Designing a minibinder against FlgB

The target is FlgB from Actinomycetota, a rod protein of the bacterial flagellar basal body. Its binding site is a mostly helical surface that mixes hydrophobic side chains with polar and charged ones.

The target sequence: MNAIGDTTMRGLEYALDGMKARMDVHANNLTNANTPGFRSARVDFESNLKQALASRDKDLDRTPGPQVKNAMGLADAQGNTVSLETEMTELMKANLMQRTLVNAYNFKVGVLRAAITGR

The starting binder, 72 residues long: MSSDEDKELLKKLVDALKNIANNDGDDEDAEEFQEKLADFIEVLPSGDDFEEVDELFEELIFSFVIVFAKQQ

This is the structural model for those sequences.
Amino acid sequence: MNAIGDTTMRGLEYALDGMKARMDVHANNLTNANTPGFRSARVDFESNLKQALASRDKDLDRTPGPQVKNAMGLADAQGNTVSLETEMTELMKANLMQRTLVNAYNFKVGVLRAAITGR
Amino acid sequence: MSSDEDKELLKKLVDALKNIANNDGDDEDAEEFQEKLADFIEVLPSGDDFEEVDELFEELIFSFVIVFAKQQ
């Protein structure tokens, strides 16, 4: 009998946290699209997740969280690396991913509820 | 699935995953995601086996997250 917080649920929670961090960073980039000297950032969490899932423990609680890194981009005359089109595209992709992950989470909760209640 | 709401949620999820799979690249991670999606869809008509559905769902979701979370 699976408890709330099994490996799939923990992986979904980790990915949702990663997507929230990614969305926040891209929103911050957009807010600073005209800030002289601002360098856009991005969030990586894929490699940490792949490594954790490959381990015997699958201990996502001890896996390093999402890491913020400087994005590589051409600076404009003001030293700003933000690409408005890129940031908007990344936010749209992250929103789709977040909604898909929320749907997956809710589906899994429904499966667990059915198993627990026997209905 | 035990309710119309659960079936609609599943349909929305599968539709979203199919759309994403059509836009994936051709690398090893993308091929694995597409394979796991096909495996999961195949089991849905007989979805009375919660253990099989749950196992295939786990494999599908982790392959999806890896593909989508990649730095591109």
């Amino acid at each position: 009998m699976n408890a709330i917080g099994d490996t799939t649920m923990r992986g979904l929670e980790y990915a949702l946290d990663g997507m929230k961090a990614r969305m926040d960073v891209h929103a911050n980039n957009l807010t600073n699209a005209n800030t002289p000297g601002f360098r856009s950032a991005r969030v990586d969490f894929e490699s940490n997740l792949k490594q954790a899932l490959a381990s015997r423990d699958k201990d996502l609680d001890r896996t390093p969280g999402p890491q913020v890194k400087n994005a590589m981009g051409l600076a404009d005359a003001q030293g700003n690396t933000v690409s408005l089109e890129t940031e908007m595209t990344e936010l749209m992709k992250a929103n789709l991913m977040q909604r898909t992950l929320v749907n997956a989470y809710n589906f899994k909760v429904g499966v667990l509820r059915a198993a627990i209640t026997g209905r | 699935m035990s309710s119309d709401e659960d079936k609609e949620l599943l349909k929305k999820l599968v539709d979203a995953l199919k759309n994403i799979a059509n836009n994936d690249g051709d690398d090893e991670d993308a091929e694995e995601f597409q394979e796991k999606l096909a495996d999961f869809i195949e089991v849905l008509p007989s979805g009375d086996d919660f253990e099989e559905v749950d196992e295939l769902f786990e494999e599908l979701i982790f392959s999806f997250v890896i593909v989508f979370a990649k730095q591109q």

The binder's third helix makes most of the contacts, running from the target's Val111 and Phe107, past Thr8 and Met97, to Arg22 and Glu46. Its first helix lies against the target between Leu96 and Phe107. All structures and outcomes here are computed, so they predict binding without measuring it. Each variant is made from, and compared with, the best design so far, called the template. Mutated residues are always the binder's, and the residues they touch are the target's.

We begin with valine in place of Glu58, a third-helix residue that rests against Thr8. The variant underperforms in silico and is set aside. The model cannot place it reliably on the target, so we can only infer that a small hydrophobic branch is a poor substitute for the acid.

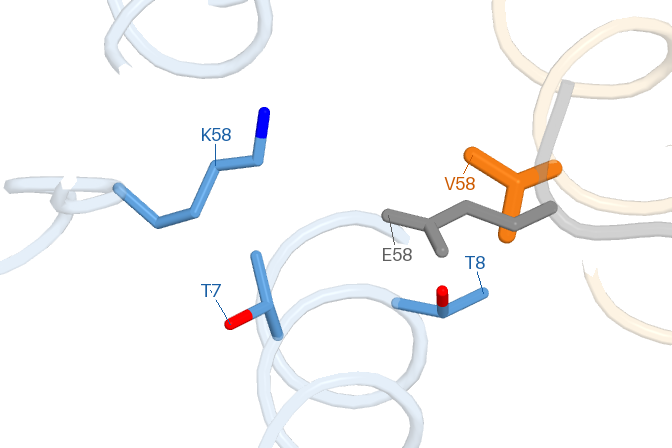
Valine in place of Glu58 near the target's Thr7, Thr8 and Lys58, with the old side chain gray, the new one orange and target residues blue. Only one of the repeated predictions is pictured each time, with dashes for its possible hydrogen bonds; the text goes by what most predictions agree on, which may be fewer bonds.

Further along that helix comes leucine in place of Val65, which contacts Ala15, Leu49 and Met97. This mutation is expected to enhance affinity, and it enters the template. The leucine lies against Gly11 instead, while the binder's Ile20 leaves Leu96 and its Ala69 loses a backbone hydrogen bond to Arg22. Glycine has no side chain, so the longer leucine may be filling the space above it.

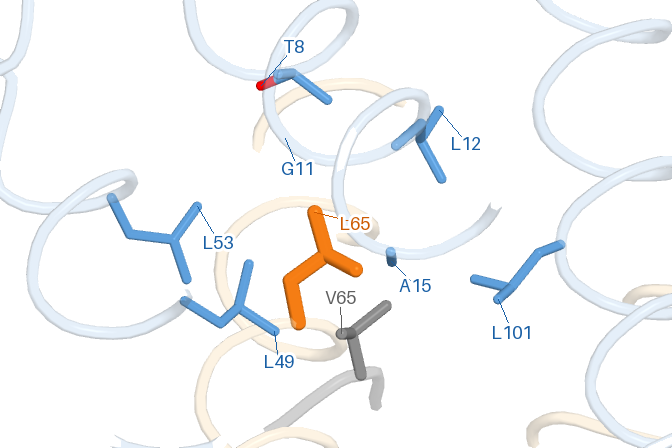
Leucine in place of Val65, with the target's Gly11, Ala15 and Leu49.

Now take serine in place of Phe57 together with tryptophan in place of Phe68. The first ring touches Ala104, Phe107 and Lys108, and the second touches Met19, Phe45, Leu49 and Met97. The pair is expected to reduce affinity, and no dependable complex emerges. Serine gives up hydrophobic surface and tryptophan may crowd its neighbors, but we cannot separate their effects.

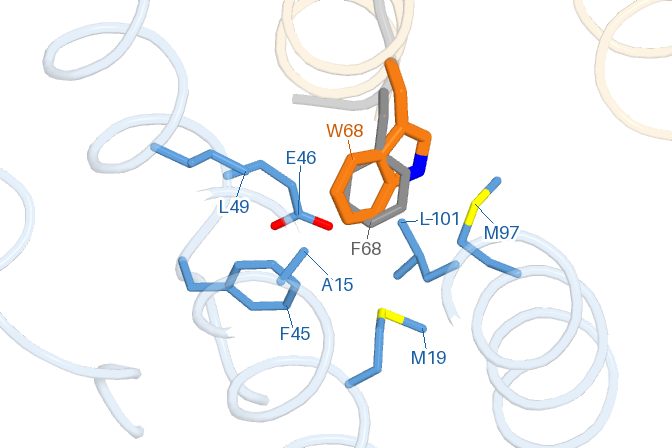
Tryptophan in place of Phe68, among the target's Met19, Phe45, Leu49 and Met97.

On the first helix we have arginine in place of Lys12, which only grazes Asn103. Predicted affinity is essentially unchanged, so the template stays. Arginine keeps both the positive charge and the marginal contact, which probably explains the tie.

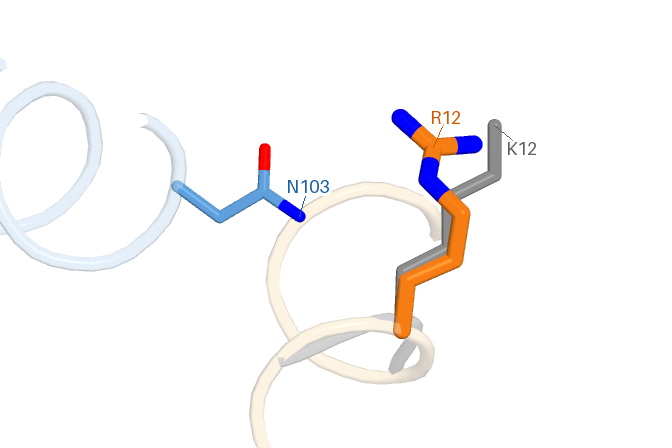
Arginine in place of Lys12, near the target's Asn103.

Next is isoleucine in place of Glu58. In the current template, this glutamate lies against Gly5 and Lys108, forming a hydrogen bond to the backbone of the first and a salt bridge with the second. The variant underperforms badly in silico, with no well-defined binding position. Like valine, isoleucine can make neither polar interaction, which suggests that the carboxylate matters.

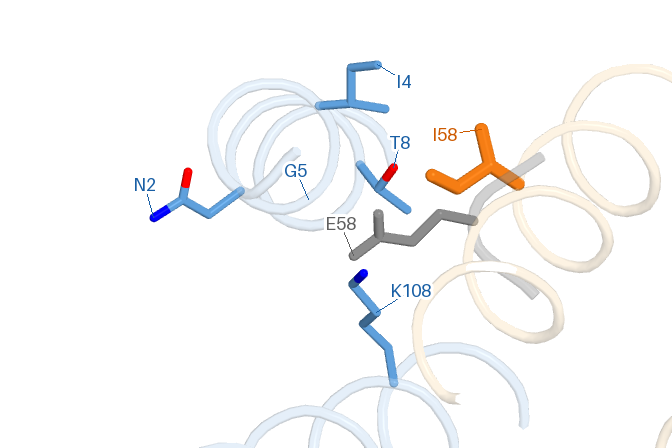
Isoleucine in place of Glu58, with the target's Gly5, Thr8 and Lys108.

Consider tyrosine in place of Phe68, whose ring sits among Met19, Phe45, Leu49 and Met97. The variant outperforms the template in silico and replaces it. Tyrosine still touches Met19 and Met97, and now meets Glu46 and hydrogen bonds to both it and Arg22. Elsewhere, the binder's Ile20 gains Thr100, while its Leu9 loses Asn103, Asn106 and Phe107. A ring tipped with a hydroxyl seems well suited to a hydrophobic patch bordered by charges.

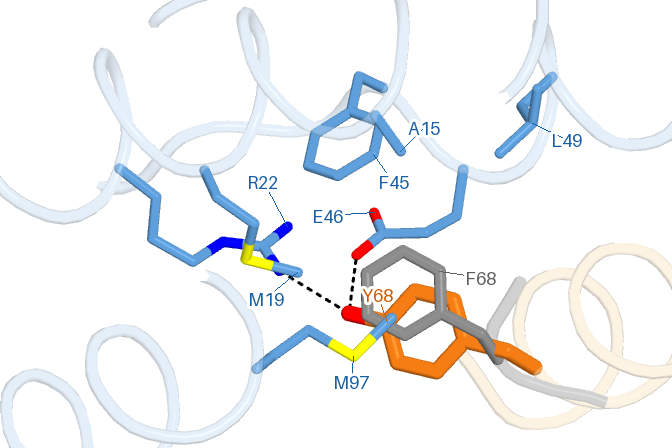
Tyrosine in place of Phe68, with the target's Met19, Arg22, Glu46 and Met97.

The next mutation is valine in place of Ser2, a loop residue with no lasting hold on the target. It is expected to reduce affinity sharply, and the model no longer settles on a complex. The contacts do not explain this result.

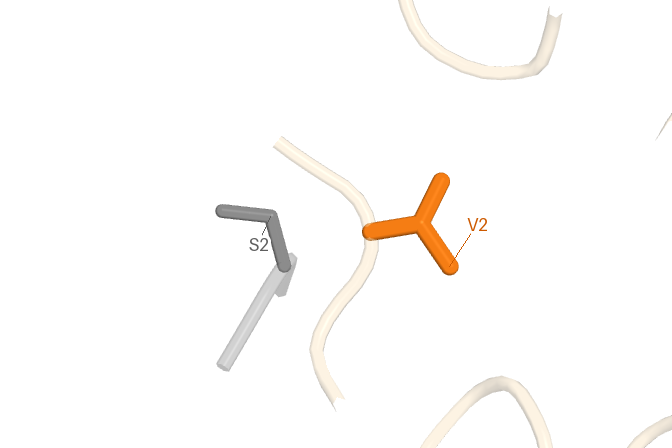
Valine in place of Ser2, laid onto the template's pose, with no target residue close enough to draw.

Back on the third helix, we try leucine in place of Phe62, which leans on Thr7 and Leu53. Here the variant outperforms in silico and becomes the template. Leucine only brushes Ile4, Thr7, Thr8 and Leu53. However, the binder's Ile61 gains Ala104 and its Ala69 gains Leu49, although its Phe40 loses Phe107. Removing the bulky ring may let the helix settle more comfortably.

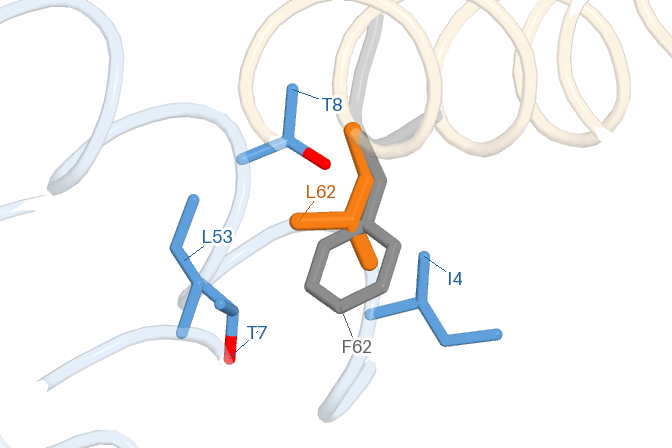
Leucine in place of Phe62, near the target's Ile4, Thr7, Thr8 and Leu53.

Then comes lysine in place of Leu9, a first-helix residue with no persistent target contact in this template. A large drop in affinity is predicted, and the variant's placement is uncertain. No lost contact accounts for this, though a charge may be unwelcome so near the interface or the binder's own core.

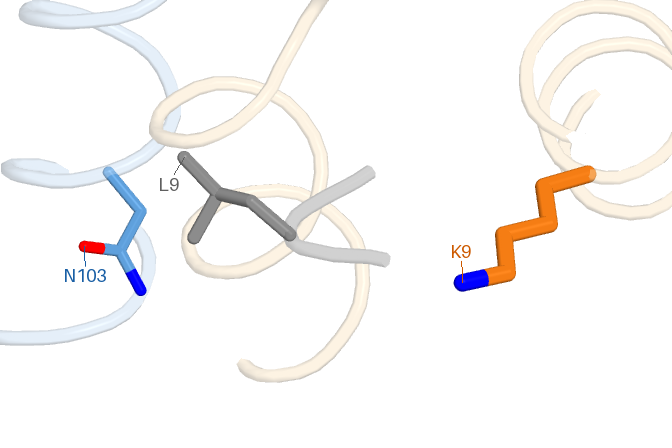
Lysine in place of Leu9, laid onto the template's pose near the target's Asn103.

A charge reversal follows, with glutamate in place of Lys70, which lies alongside Lys50. This is expected to reduce affinity, so the lysine stays. Glutamate touches Lys50 too, but forms no salt bridge. Opposite charges might seem the better pairing, and the contacts leave the decline unexplained.

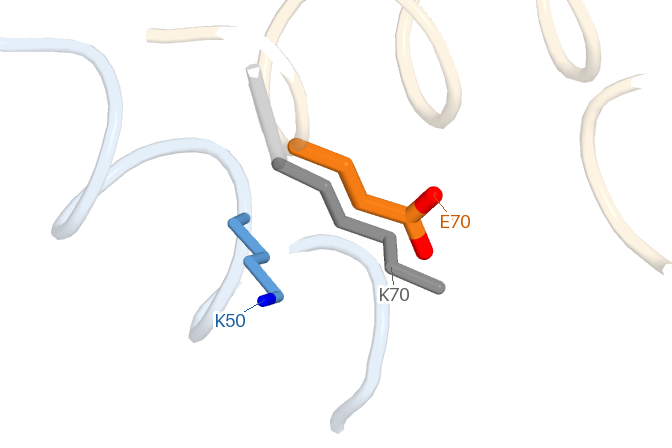
Glutamate in place of Lys70, beside the target's Lys50.

We turn to leucine in place of Phe57, whose ring now covers Ala104 and Phe107. In silico, the variant underperforms. Leucine keeps Phe107 and picks up Lys108 but no longer reaches Ala104. The binder's Leu9 gains Phe107, and its Leu13 loses Asn103. A broad, flat ring probably covers this patch better.

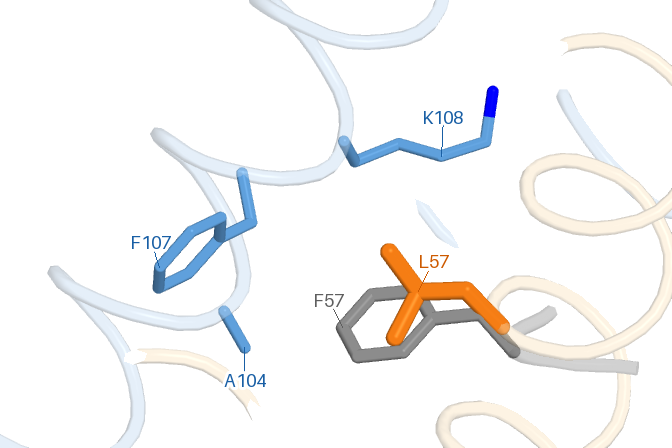
Leucine in place of Phe57, with the target's Ala104, Phe107 and Lys108.

Isoleucine in place of Phe57 alters the same contact with Ala104 and Phe107. It is expected to reduce affinity greatly, and phenylalanine remains. Isoleucine only skims Lys108, while the binder's Leu13 loses Thr100 and Asn103 and its Phe50 loses Ala114. Branching close to the backbone may leave it even less able than leucine to span the patch.

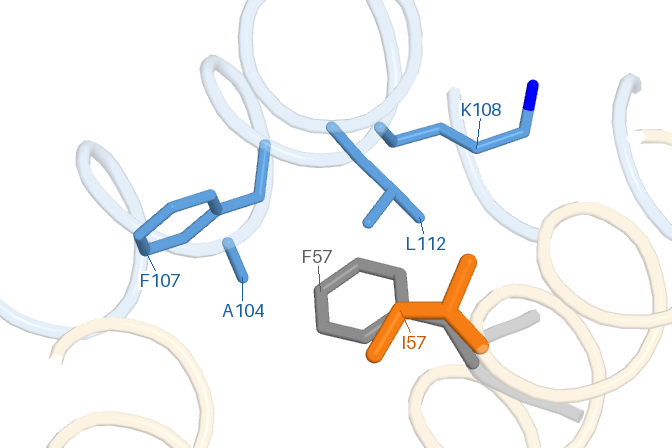
Isoleucine in place of Phe57, with the target's Ala104, Phe107, Lys108 and Leu112.

Another variant combines tyrosine in place of Glu58 with leucine in place of Ala69. The glutamate hydrogen bonds with Gly5 and Thr8 and pairs with Lys108, while the alanine touches Leu49 and Lys50. The combination underperforms by a wide margin in silico. Tyrosine rests on the target's Thr7, Thr8 and Lys58 without those polar bonds. Leucine adds Glu46, but the binder's Leu65 loses Gly11 amid other shifts. Losing the acid fits the earlier results at position 58, though the leucine may share the blame.

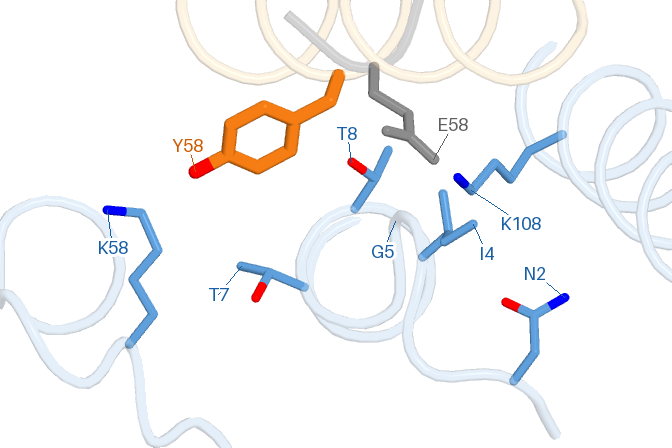
Tyrosine in place of Glu58, with the target's Thr7, Thr8, Lys58 and Lys108.

Next we pair isoleucine in place of Leu13 with aspartate in place of Glu58. The leucine contacts Thr100, Asn103 and Ala104, and the glutamate again engages Gly5, Thr8 and Lys108. Together the mutations are expected to enhance affinity, and both are carried forward. Isoleucine retains only Asn103. Aspartate loses the hydrogen bond to Gly5 but keeps the salt bridge and the backbone hydrogen bond with Thr8, and the binder's Phe57 gains Lys108. A shorter acid appears to be accommodated, although neither mutation can be credited alone.

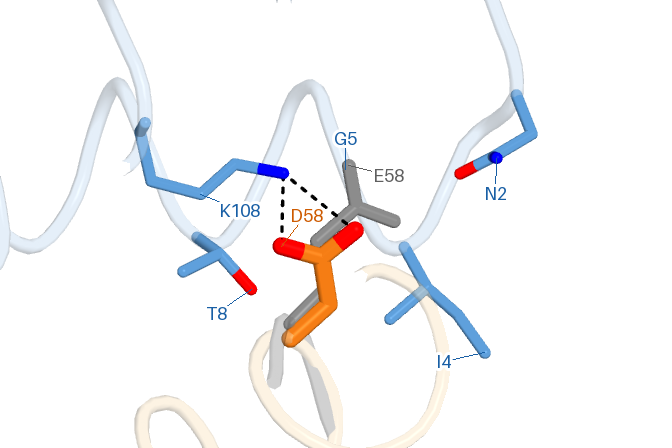
Aspartate in place of Glu58, with the target's Gly5, Thr8 and Lys108.

Now consider isoleucine in place of Leu9 and methionine in place of Leu62. Leu9 currently touches Asn103, and Leu62 sits loosely by Thr7, Thr8 and Leu53. The variant performs on a par with the template in silico and is not adopted. Isoleucine makes no consistent contact, whereas methionine fits more closely against the same three residues. A loss and a gain may cancel, or both changes may simply be tolerated.

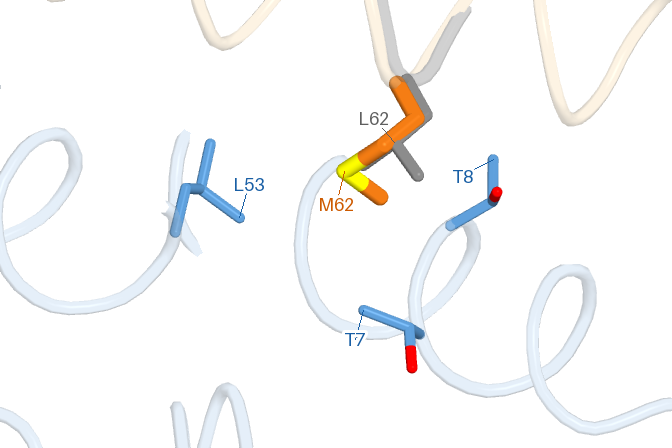
Methionine in place of Leu62, with the target's Thr7, Thr8 and Leu53.

The following variant has arginine in place of Ile13, which touches Asn103, and glutamate in place of Asp54, which pairs with Lys108 and rests on Val111. Affinity is expected to fall steeply. Arginine hardly reaches Asn103, and glutamate keeps the salt bridge but leaves Val111. The binder's Leu9, Ala16 and Ile20 also lose contacts. A long, charged residue may unseat the first helix, but the glutamate could contribute too.

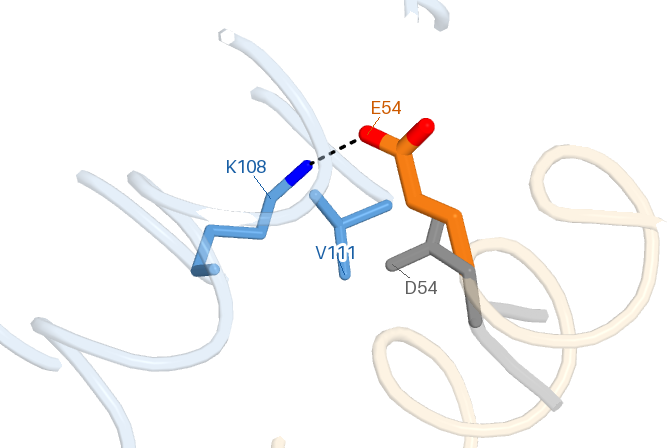
Glutamate in place of Asp54, with the target's Lys108 and Val111.

We next take glycine in place of Ala16, which touches Thr100, with leucine in place of Ile66, which touches Leu53. This variant outperforms in silico and becomes the template. Glycine has little contact with Thr100, but the neighboring binder residue Leu17 now lies against it. Leu66 spans Lys50 and Leu53, and the binder's Asp58 shifts toward Ile4 and forms a new hydrogen bond to Thr8. Glycine may let the first helix approach more closely, or leucine's reach may be what helps.

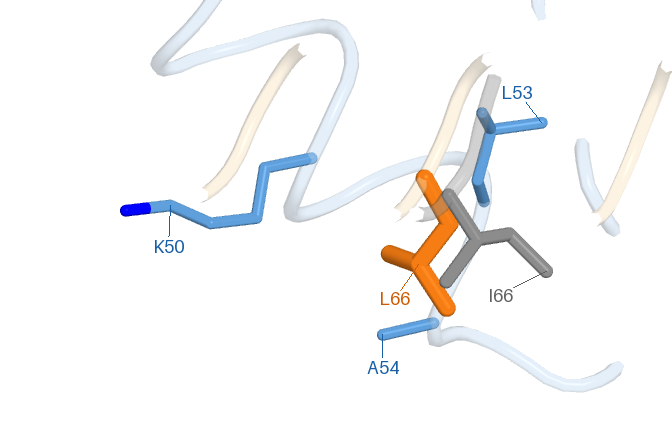
Leucine in place of Ile66, with the target's Lys50, Leu53 and Ala54.

Then we have histidine in place of Phe57 and phenylalanine in place of Leu62. The old ring touches Ala104, Phe107 and Lys108, and the leucine touches Ile4, Thr7 and Thr8. The pair is expected to reduce affinity severely and yields no trustworthy pose. Both changes plausibly hurt, since histidine is smaller and more polar than phenylalanine, and position 62 regains the ring whose removal helped.

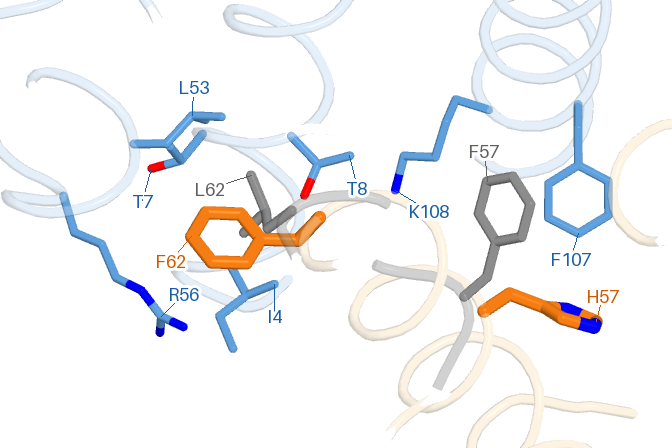
Histidine in place of Phe57 and phenylalanine in place of Leu62, with the target's Thr7, Thr8, Leu53, Phe107 and Lys108.

Consider also serine in place of Val53, a third-helix residue just within reach of Phe107, with lysine in place of Gln72, which meets Glu46 at the binder's tail. The variant falls far behind the template in silico, and its position on the target is unresolved. Such modest contacts hardly explain this, although serine might weaken the binder's own packing.

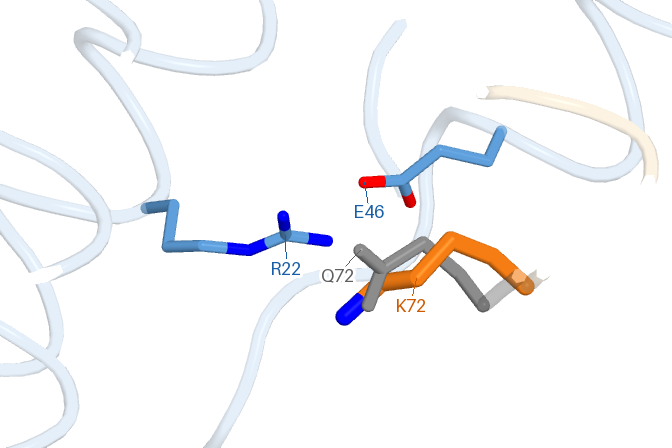
Lysine in place of Gln72, near the target's Arg22 and Glu46.

The best design overall therefore carries Ile13, Gly16, Asp58, Leu62, Leu65, Leu66 and Tyr68. It far outperforms the starting binder in silico, and its interface is predicted with confidence.

Its sequence: MSSDEDKELLKKIVDGLKNIANNDGDDEDAEEFQEKLADFIEVLPSGDDFEEVDELFDELILSFLLVYAKQQ

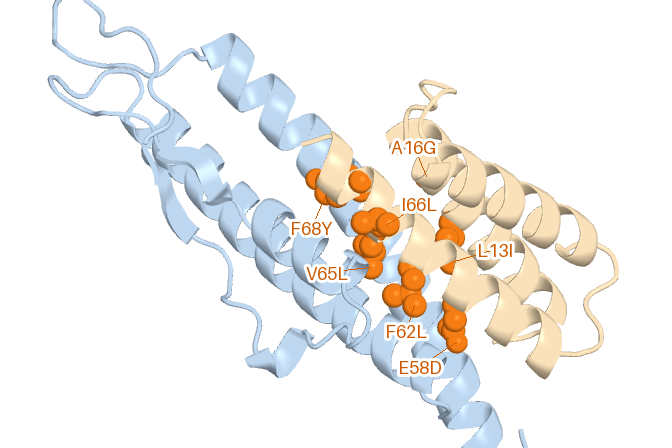
The final complex, with the target pale blue, the binder pale orange and the side chains that differ from the start as orange spheres.

For this target, the predictions favor a binder whose third helix combines hydrophobic packing with a few well-placed polar groups. They favor phenylalanine at 57 over the target's Ala104 and Phe107, and an acid at 58 that pairs with Lys108 and hydrogen bonds near Gly5 and Thr8. Asp54 gives Lys108 a second partner. At 68 they favor tyrosine, which lies against Met97 and hydrogen bonds to Arg22 and Glu46.

Between these anchors, the predictions prefer aliphatic side chains: leucine at 65 over the target's Gly11, leucine or perhaps methionine at 62 beside Thr7 and Thr8, and, on paired evidence only, leucine at 66 against Lys50 and Leu53. Hydrophobic residues at binder positions 9, 10, 13, 17 and 20 cover the target from Leu96 to Phe107. The predictions argue against smaller side chains at 57, removing the acid at 58, a phenyl ring at 62, glutamate at 70, valine at 2, and positive charge at 9 or possibly 13.